The target is a Nudix hydrolase domain-containing protein from Actinomycetes. Its binding site is a largely hydrophobic stretch of β-strands, bordered by loops and part of a helix.

Target sequence: MSGAAWEPDEETKRPRHKVTGDVHLLLRRGDRVLFGRRQNTGFEDGAWHLPSGHLEAGESVVAALIREAEEEIGVVVEPGDVGFSHVMHNSSAGGRVAFFFTVTEWEGEPVNREPEKCSALGWFAVDELPEHMIGYCEVAMQHVAEGKPFSVYGW

The starting design is a 91-residue minibinder that faces this site with five strands: GEYVDFDLDDYGFDTDKMELVFYEEDGDDIVVLAFEQGNKQLFIGKDGDKAYVFVLFEDEDSDLFYLDLLVISAELFEEVEERLSDVINFR

A model of the two together, with the target as the first chain:
Amino acid sequence: MSGAAWEPDEETKRPRHKVTGDVHLLLRRGDRVLFGRRQNTGFEDGAWHLPSGHLEAGESVVAALIREAEEEIGVVVEPGDVGFSHVMHNSSAGGRVAFFFTVTEWEGEPVNREPEKCSALGWFAVDELPEHMIGYCEVAMQHVAEGKPFSVYGW
Amino acid sequence: GEYVDFDLDDYGFDTDKMELVFYEEDGDDIVVLAFEQGNKQLFIGKDGDKAYVFVLFEDEDSDLFYLDLLVISAELFEEVEERLSDVINFR
Repeated sequence: MSGAAWEPDEETKRPRHKVTGDVHLLLRRGDRVLFGRRQNTGFEDGAWHLPSGHLEAGESVVAALIREAEEEIGVVVEPGDVGFSHVMHNSSAGGRVAFFFTVTEWEGEPVNREPEKCSALGWFAVDELPEHMIGYCEVAMQHVAEGKPFSVYGW
Repeated sequence: GEYVDFDLDDYGFDTDKMELVFYEEDGDDIVVLAFEQGNKQLFIGKDGDKAYVFVLFEDEDSDLFYLDLLVISAELFEEVEERLSDVINFR
């Protein structure tokens, strides 16, 4: 007999929190990772950021990563080539769970498919990350380099 | 000390229905496990003598997820891994 489904907002339980789920792509070519420079977003414009997007209902985090890779930079990634790197519980915007996945095998050459919101793509060495970079992503990449699977940010 | 308990049944996970999404190894040890079942996803990551557990549930009324985040002992992680061994090895 399976157990009862988990339900939010039970009277006798602690308050339940809602979060946005995000997936981030660490597309690696040798010692380099691909970044996009933000523009016209109204937030941190001019900063370098990992290709990323929201986790949607009905998809796994791996499916979300594959979808975002194709939508944003036009590369095709197979599920077996998606490697877990890190998950961060981020306090911003009401709470977020940010997943980071490393991909070293893909089809296609990265191209900027969102030019209204991204002014440039650039490859940066992992030991020479861009100076103007989205802060939580910079911290997450430090954790990835240290082999740490989990962190919190901003709490 | 500060570890909490974790039981798959409390979240309605059924090992006959769960599907492995991914896992990661460090040497011969599994250190990260991710599963899905219907509208919920389970992520467990070992870090030294402890493990982190994320249970995400879809919110039918928004683009958000309910999150339950737990810190459990590495020993309890191993018990959970053992209980899920058929799901892990089925792939």

Every structure here is computed, and the effect of each substitution is inferred from a prediction of the interface, with nothing measured. Substitutions are always in the binder, and each step is compared with the parent, the best design so far.

## Step 1: F57V/F65I

The binder with F57V/F65I is predicted to bind far less avidly than the parent. In the parent, F57 on strand 4 rests against target W6, while F65 on strand 5 contacts target L55 and shares a backbone hydrogen bond with target V19. The variant cannot be placed reliably on the target. Losing aromatic surface may be responsible, but this step cannot divide the cost between the positions.

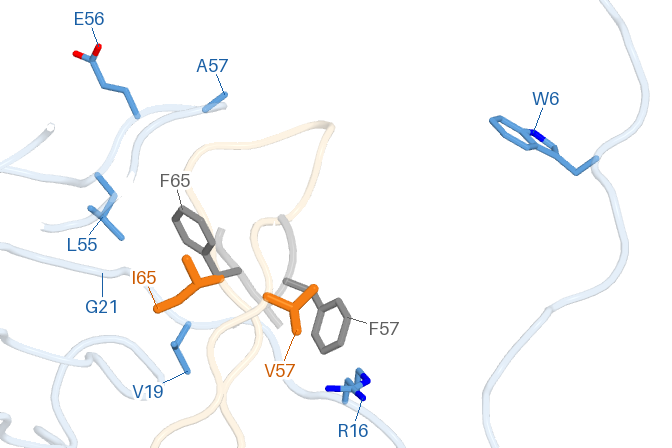
F57V/F65I near target W6, V19 and L55, with old side chains in gray, new ones in orange and target residues in blue. Here and below, any dashes link polar atoms that lie close in one sampled model; the discussion ignores those that don't recur across predictions.

## Step 2: V32I/F65M

By the model's reckoning, V32I/F65M is a weaker binder than the parent. Binder V32, on strand 2, normally touches target F84. Isoleucine adds bulk there, while methionine replaces the rigid ring beside target L55 with a flexible chain. No dependable binding arrangement emerges, and either change could be the cause.

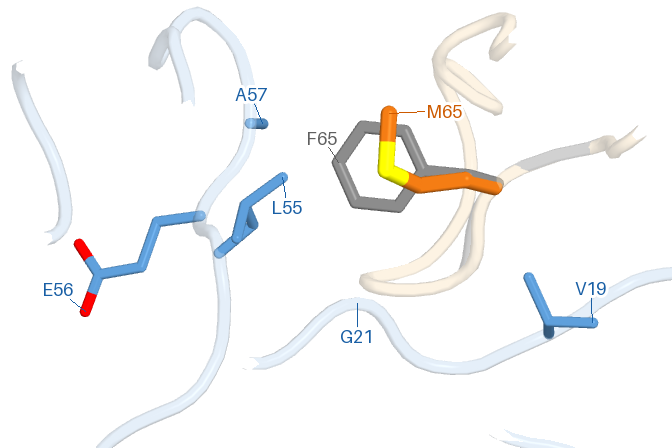
F65M beside target V19, G21 and L55.

## Step 3: Q41T

The prediction for Q41T: probable impairment. The parent's Q41, on strand 3, hydrogen-bonds to the backbone of target E59. Threonine is shorter and branches close to the main chain, a shape that may fit poorly here. The variant's placement is too uncertain to show whether the hydrogen bond itself matters.

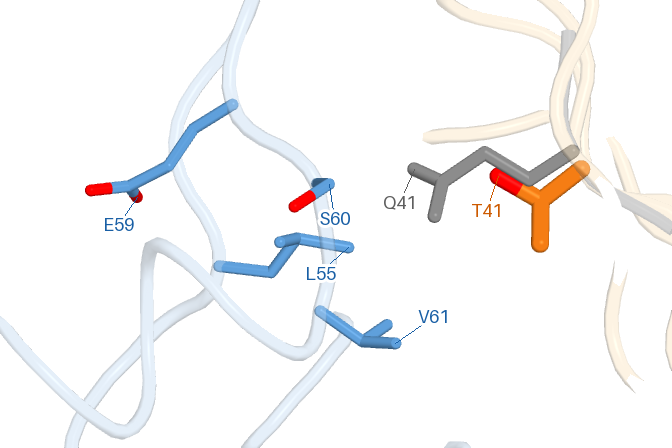
Q41T near target E59, S60 and V61.

## Step 4: Y66D/L67T

As I read the prediction, Y66D/L67T is a loss for binding. On the parent's strand 5, Y66 lies against target W6 and K18, and L67 nestles among target V19, H89 and V97. Smaller, polar replacements would offer less hydrophobic surface to bury, although the model settles on no clear complex and the two effects cannot be separated.

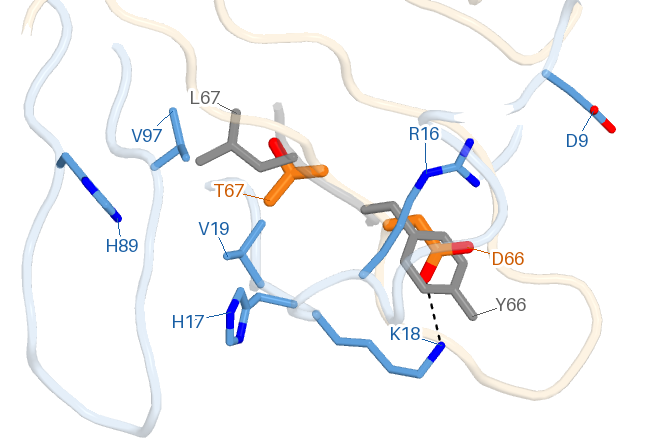
Y66D/L67T with target K18, V19, H89 and V97.

## Step 5: F65V

Next to the parent, F65V is expected to bind far worse. This substitution alone leaves the model unsure where the binder sits. Valine suits strands and could still make the backbone hydrogen bond to target V19, so the likelier problem is losing the ring against target L55. That reading also fits the earlier isoleucine and methionine variants.

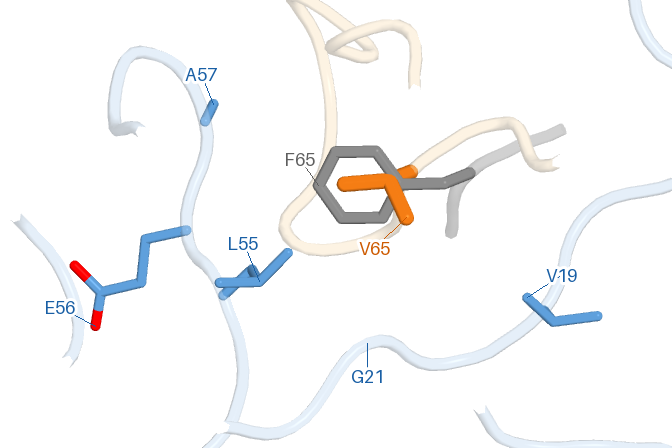
F65V next to target V19 and L55.

## Step 6: L67K

The binder with L67K is predicted to hold the target far less avidly than the parent. Its new contacts cannot be assigned, but the leucine it replaces lies among target V19, H89 and V97. Burying a charge there would probably be costly, and a preference for nonpolar side chains also fits the threonine in step 4.

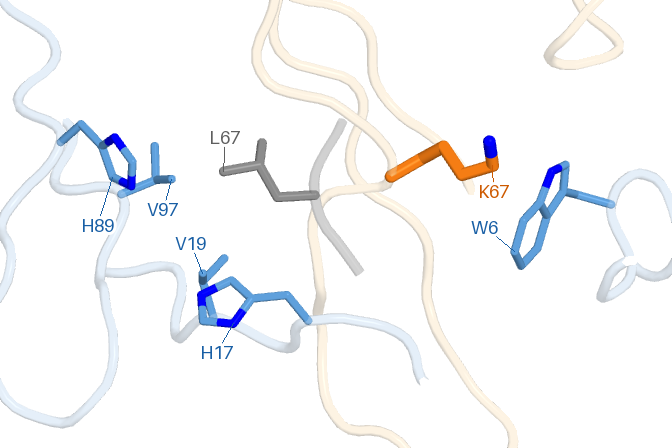
L67K among target V19, H89 and V97.

## Step 7: V21S

By the model's reckoning, V21S is about as good a binder as the parent. Binder V21, on strand 1, touches V62 in the target's helix, whereas serine finds no lasting partner. This small hydrophobic contact appears dispensable, but with nothing gained the parent stays.

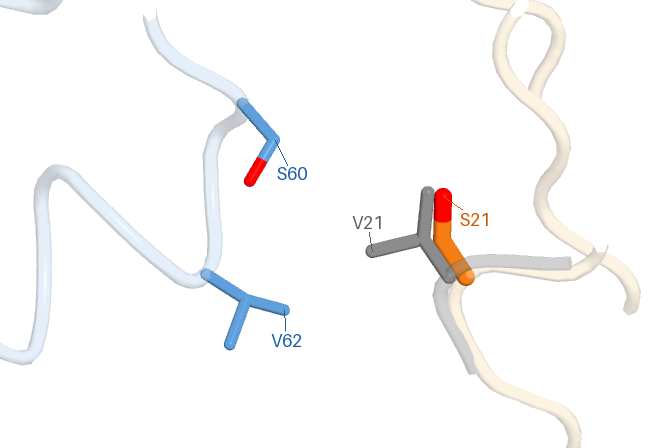
V21S near target S60 and V62.

## Step 8: Y52M/D59Y

The computed verdict on Y52M/D59Y: probable impairment. On binder strand 4, methionine keeps the contact that tyrosine makes with target F150. In the following loop, D59Y gives up a salt bridge to target K18 and gains no stable contact. The binder also shifts, and its L64 leaves target V19 and T20. The lost charge pair is a plausible cause, though neither substitution is tested alone.

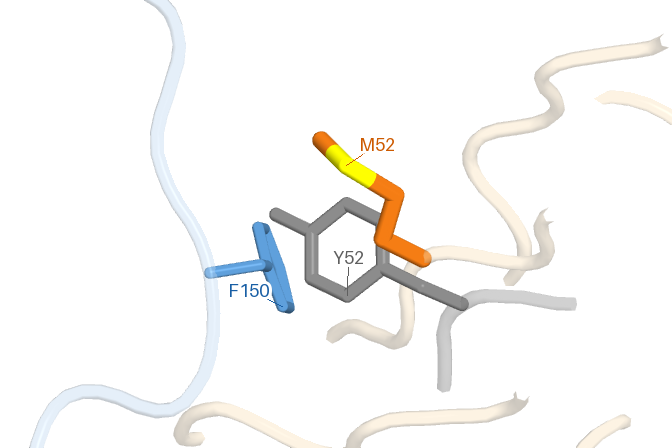
Y52M beside target F150.

## Step 9: G12M

The way I read the model, G12M is a large loss for binding. Binder G12 lies in a loop with no persistent target contact, and the variant has no trustworthy placement, so contacts do not explain the result. Glycine may permit a backbone turn or tight fit that methionine cannot. The starting design remains the parent.

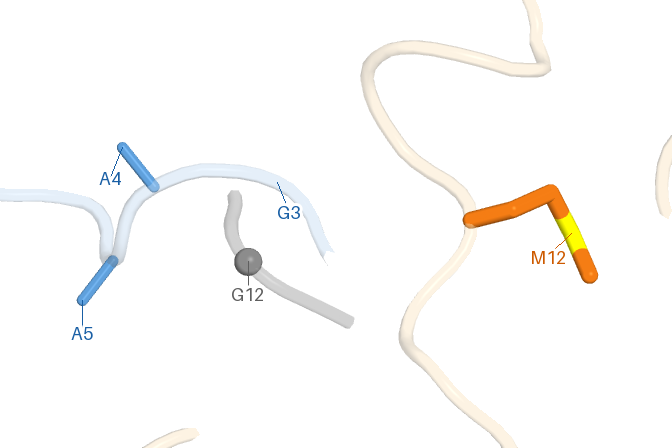
G12M, with the variant laid onto the parent's pose, near target G3, A4 and A5.

## Step 10: D26K

Next to the parent, D26K is predicted to bind better. Aspartate at this strand 1 position has no regular partner on the target. Lysine lies against target F84 and hydrogen-bonds to its backbone, and binder E24 picks up a contact with target G83. Lysine probably suits the spot because it combines a long hydrocarbon stem with a tip that donates hydrogen bonds. D26K is carried forward.

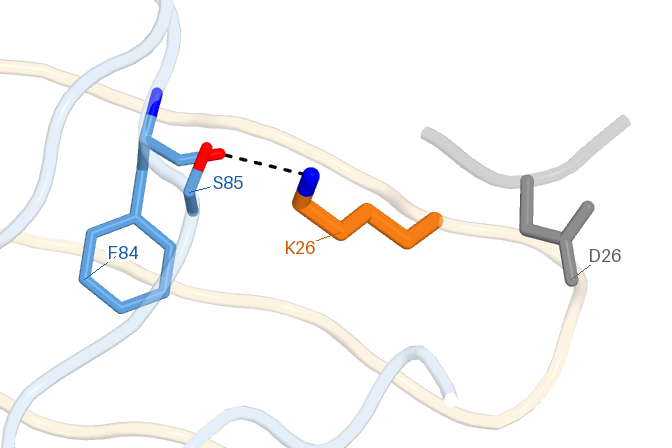
D26K beside target F84 and S85.

## Step 11: E36K

The binder with E36K should, by prediction, bind far more avidly than the parent. Glutamate on strand 2 only grazes target S60, while lysine runs along the target loop at G58, E59 and S60. Binder Q41 also gains contact with target S60. Besides improving the fit, reversing the charge may relieve repulsion near target E59, although no salt bridge appears. E36K joins the parent.

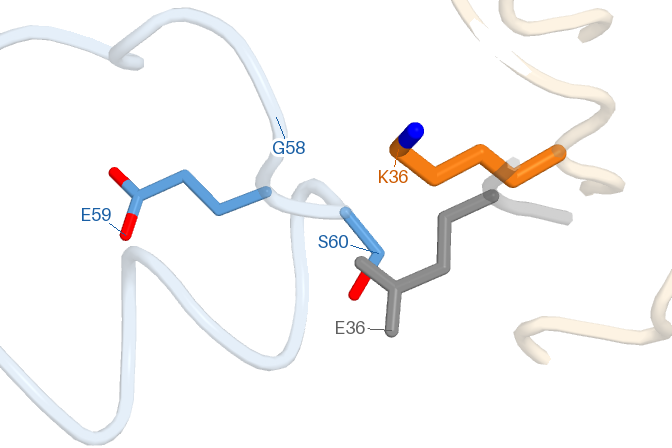
E36K alongside target G58, E59 and S60.

## Step 12: G45V/F57I

By the model's reckoning, G45V/F57I is a stronger binder than the parent. On strand 3, valine reaches target F84 and P149, where glycine has no side chain to offer. Isoleucine at binder position 57 preserves the contact with target W6. Nearby packing rearranges, with binder F22 leaving target F101 and gaining target V82 and G83. Filling a hydrophobic gap is an appealing explanation, but the credit belongs to the pair, and both are kept.

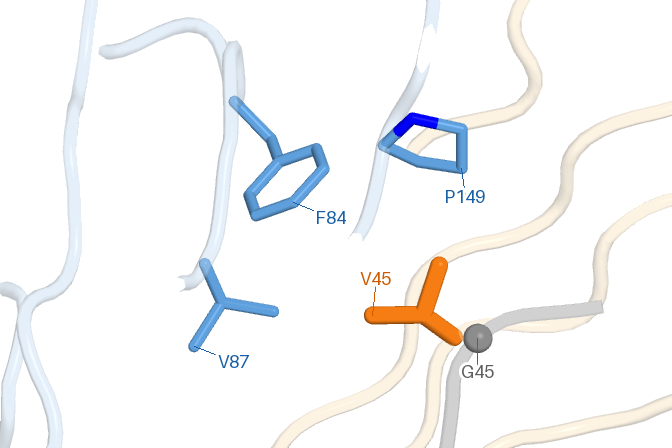
G45V with target F84, V87 and P149.

## Step 13: F54Y/D63T

The forecast for F54Y/D63T: probable impairment. On strand 4, tyrosine retains phenylalanine's contacts with target V87, V97 and F150. In the loop, threonine just brushes target L55, where aspartate has no steady partner. Binder L67 loses target H89, while binder F43 gains target V87. The tyrosine hydroxyl may be unwelcome in such nonpolar surroundings, though D63T could contribute.

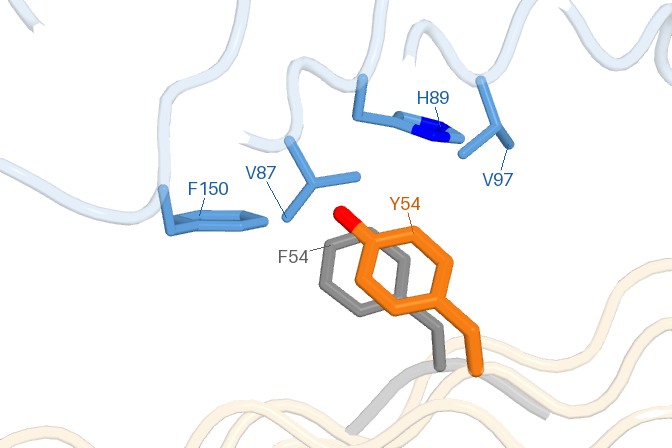
F54Y among target V87, H89, V97 and F150.

## Step 14: F43L

As I see the prediction, F43L is roughly a non-event for binding. The parent's F43, on strand 3, touches target V61, F84 and F99. Of these, leucine keeps only F99, and it adds target V87. Binder E24 and K26 now lean on target F84 as binder V45 leaves it. These exchanges seem to cancel, and the parent stays.

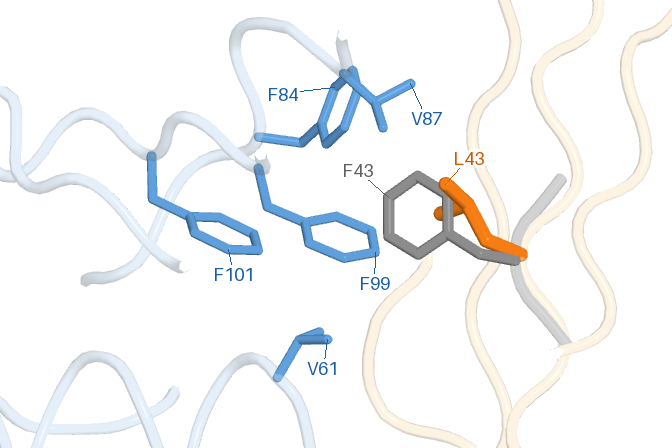
F43L with target V61, F84, V87 and F99.

## Step 15: Q41R/L56F

Next to the parent, Q41R/L56F is modelled as binding about equally well. Binder Q41 now hydrogen-bonds to the target backbone at E59 and V61, and arginine does so at E56 and E59. On strand 4, phenylalanine keeps leucine's contact with target F99 and adds target V19 and V97. However, binder F43 loses target V61 and binder V45 loses target F84, perhaps offsetting the additions. Neither substitution is kept.

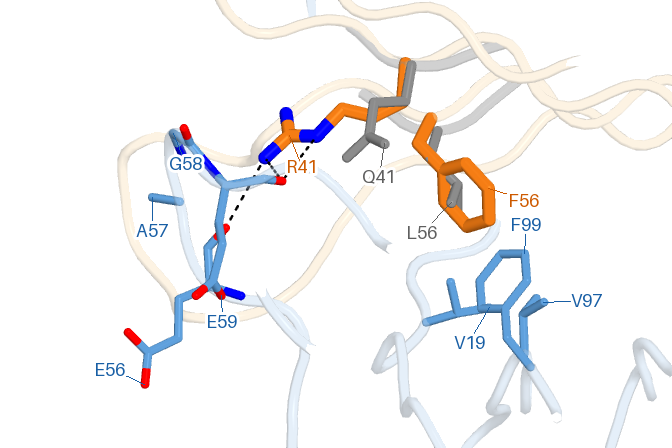
Q41R/L56F near target V19, E56, E59, V97 and F99.

## Step 16: V21A/Q41S

The binder with V21A/Q41S is expected to bind about as avidly as the parent. Alanine only skims target S60 and V62, which valine contacts fully, and serine gives up glutamine's hydrogen bonds. Binder F22 and F43 gain target F101 and V87 respectively, possibly compensating. Those hydrogen bonds thus seem optional in this parent, which cautions against blaming step 3 on side-chain length alone. The parent is retained.

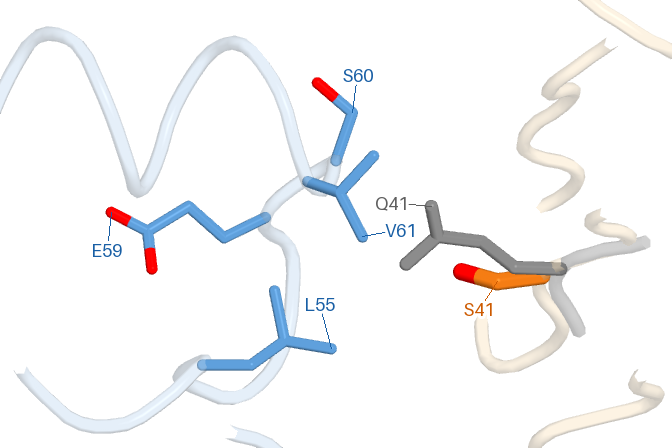
Q41S near target E59, S60 and V61.

## What the predictions favor

The best design of the series is D26K/E36K/G45V/F57I, which has a confidently modelled interface and is predicted to bind far better than the start.

Final sequence: GEYVDFDLDDYGFDTDKMELVFYEEKGDDIVVLAFKQGNKQLFIVKDGDKAYVFVLIEDEDSDLFYLDLLVISAELFEEVEERLSDVINFR

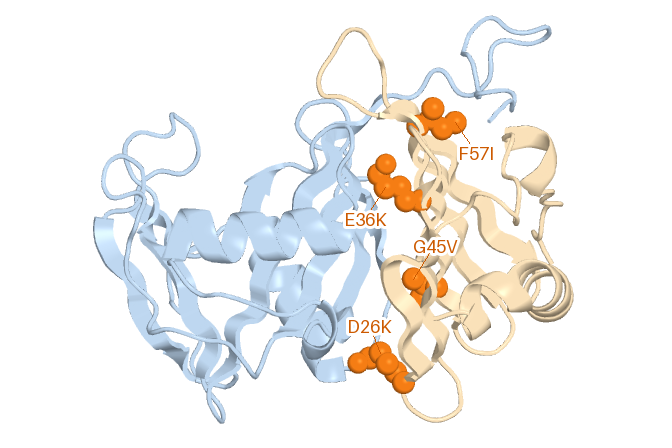
The whole final complex, with the target in pale blue, the binder in pale orange and the side chains that differ from the start as orange spheres.

The predictions favor a hydrophobic binder face over the target's strands. The clearest preferences are on strand 5, for phenylalanine at 65 against target L55 and leucine at 67 among target V19, H89 and V97. Paired substitutions give less direct support for binder F54 near target V87 and F150, V45 against target F84 and P149, and an acidic residue at 59 opposite target K18. Around this face, lysines are favored at binder position 26, beside target F84, and especially at 36, along the target's G58 to S60 loop.

Binder position 21 tolerates small residues and 43 accepts leucine. In the combinations tried, 57 accepts isoleucine and 41 accepts arginine or serine. The predictions argue against threonine at 41, methionine in place of the loop glycine at 12, a charged or polar residue at 67, and giving up the aromatic ring at 65.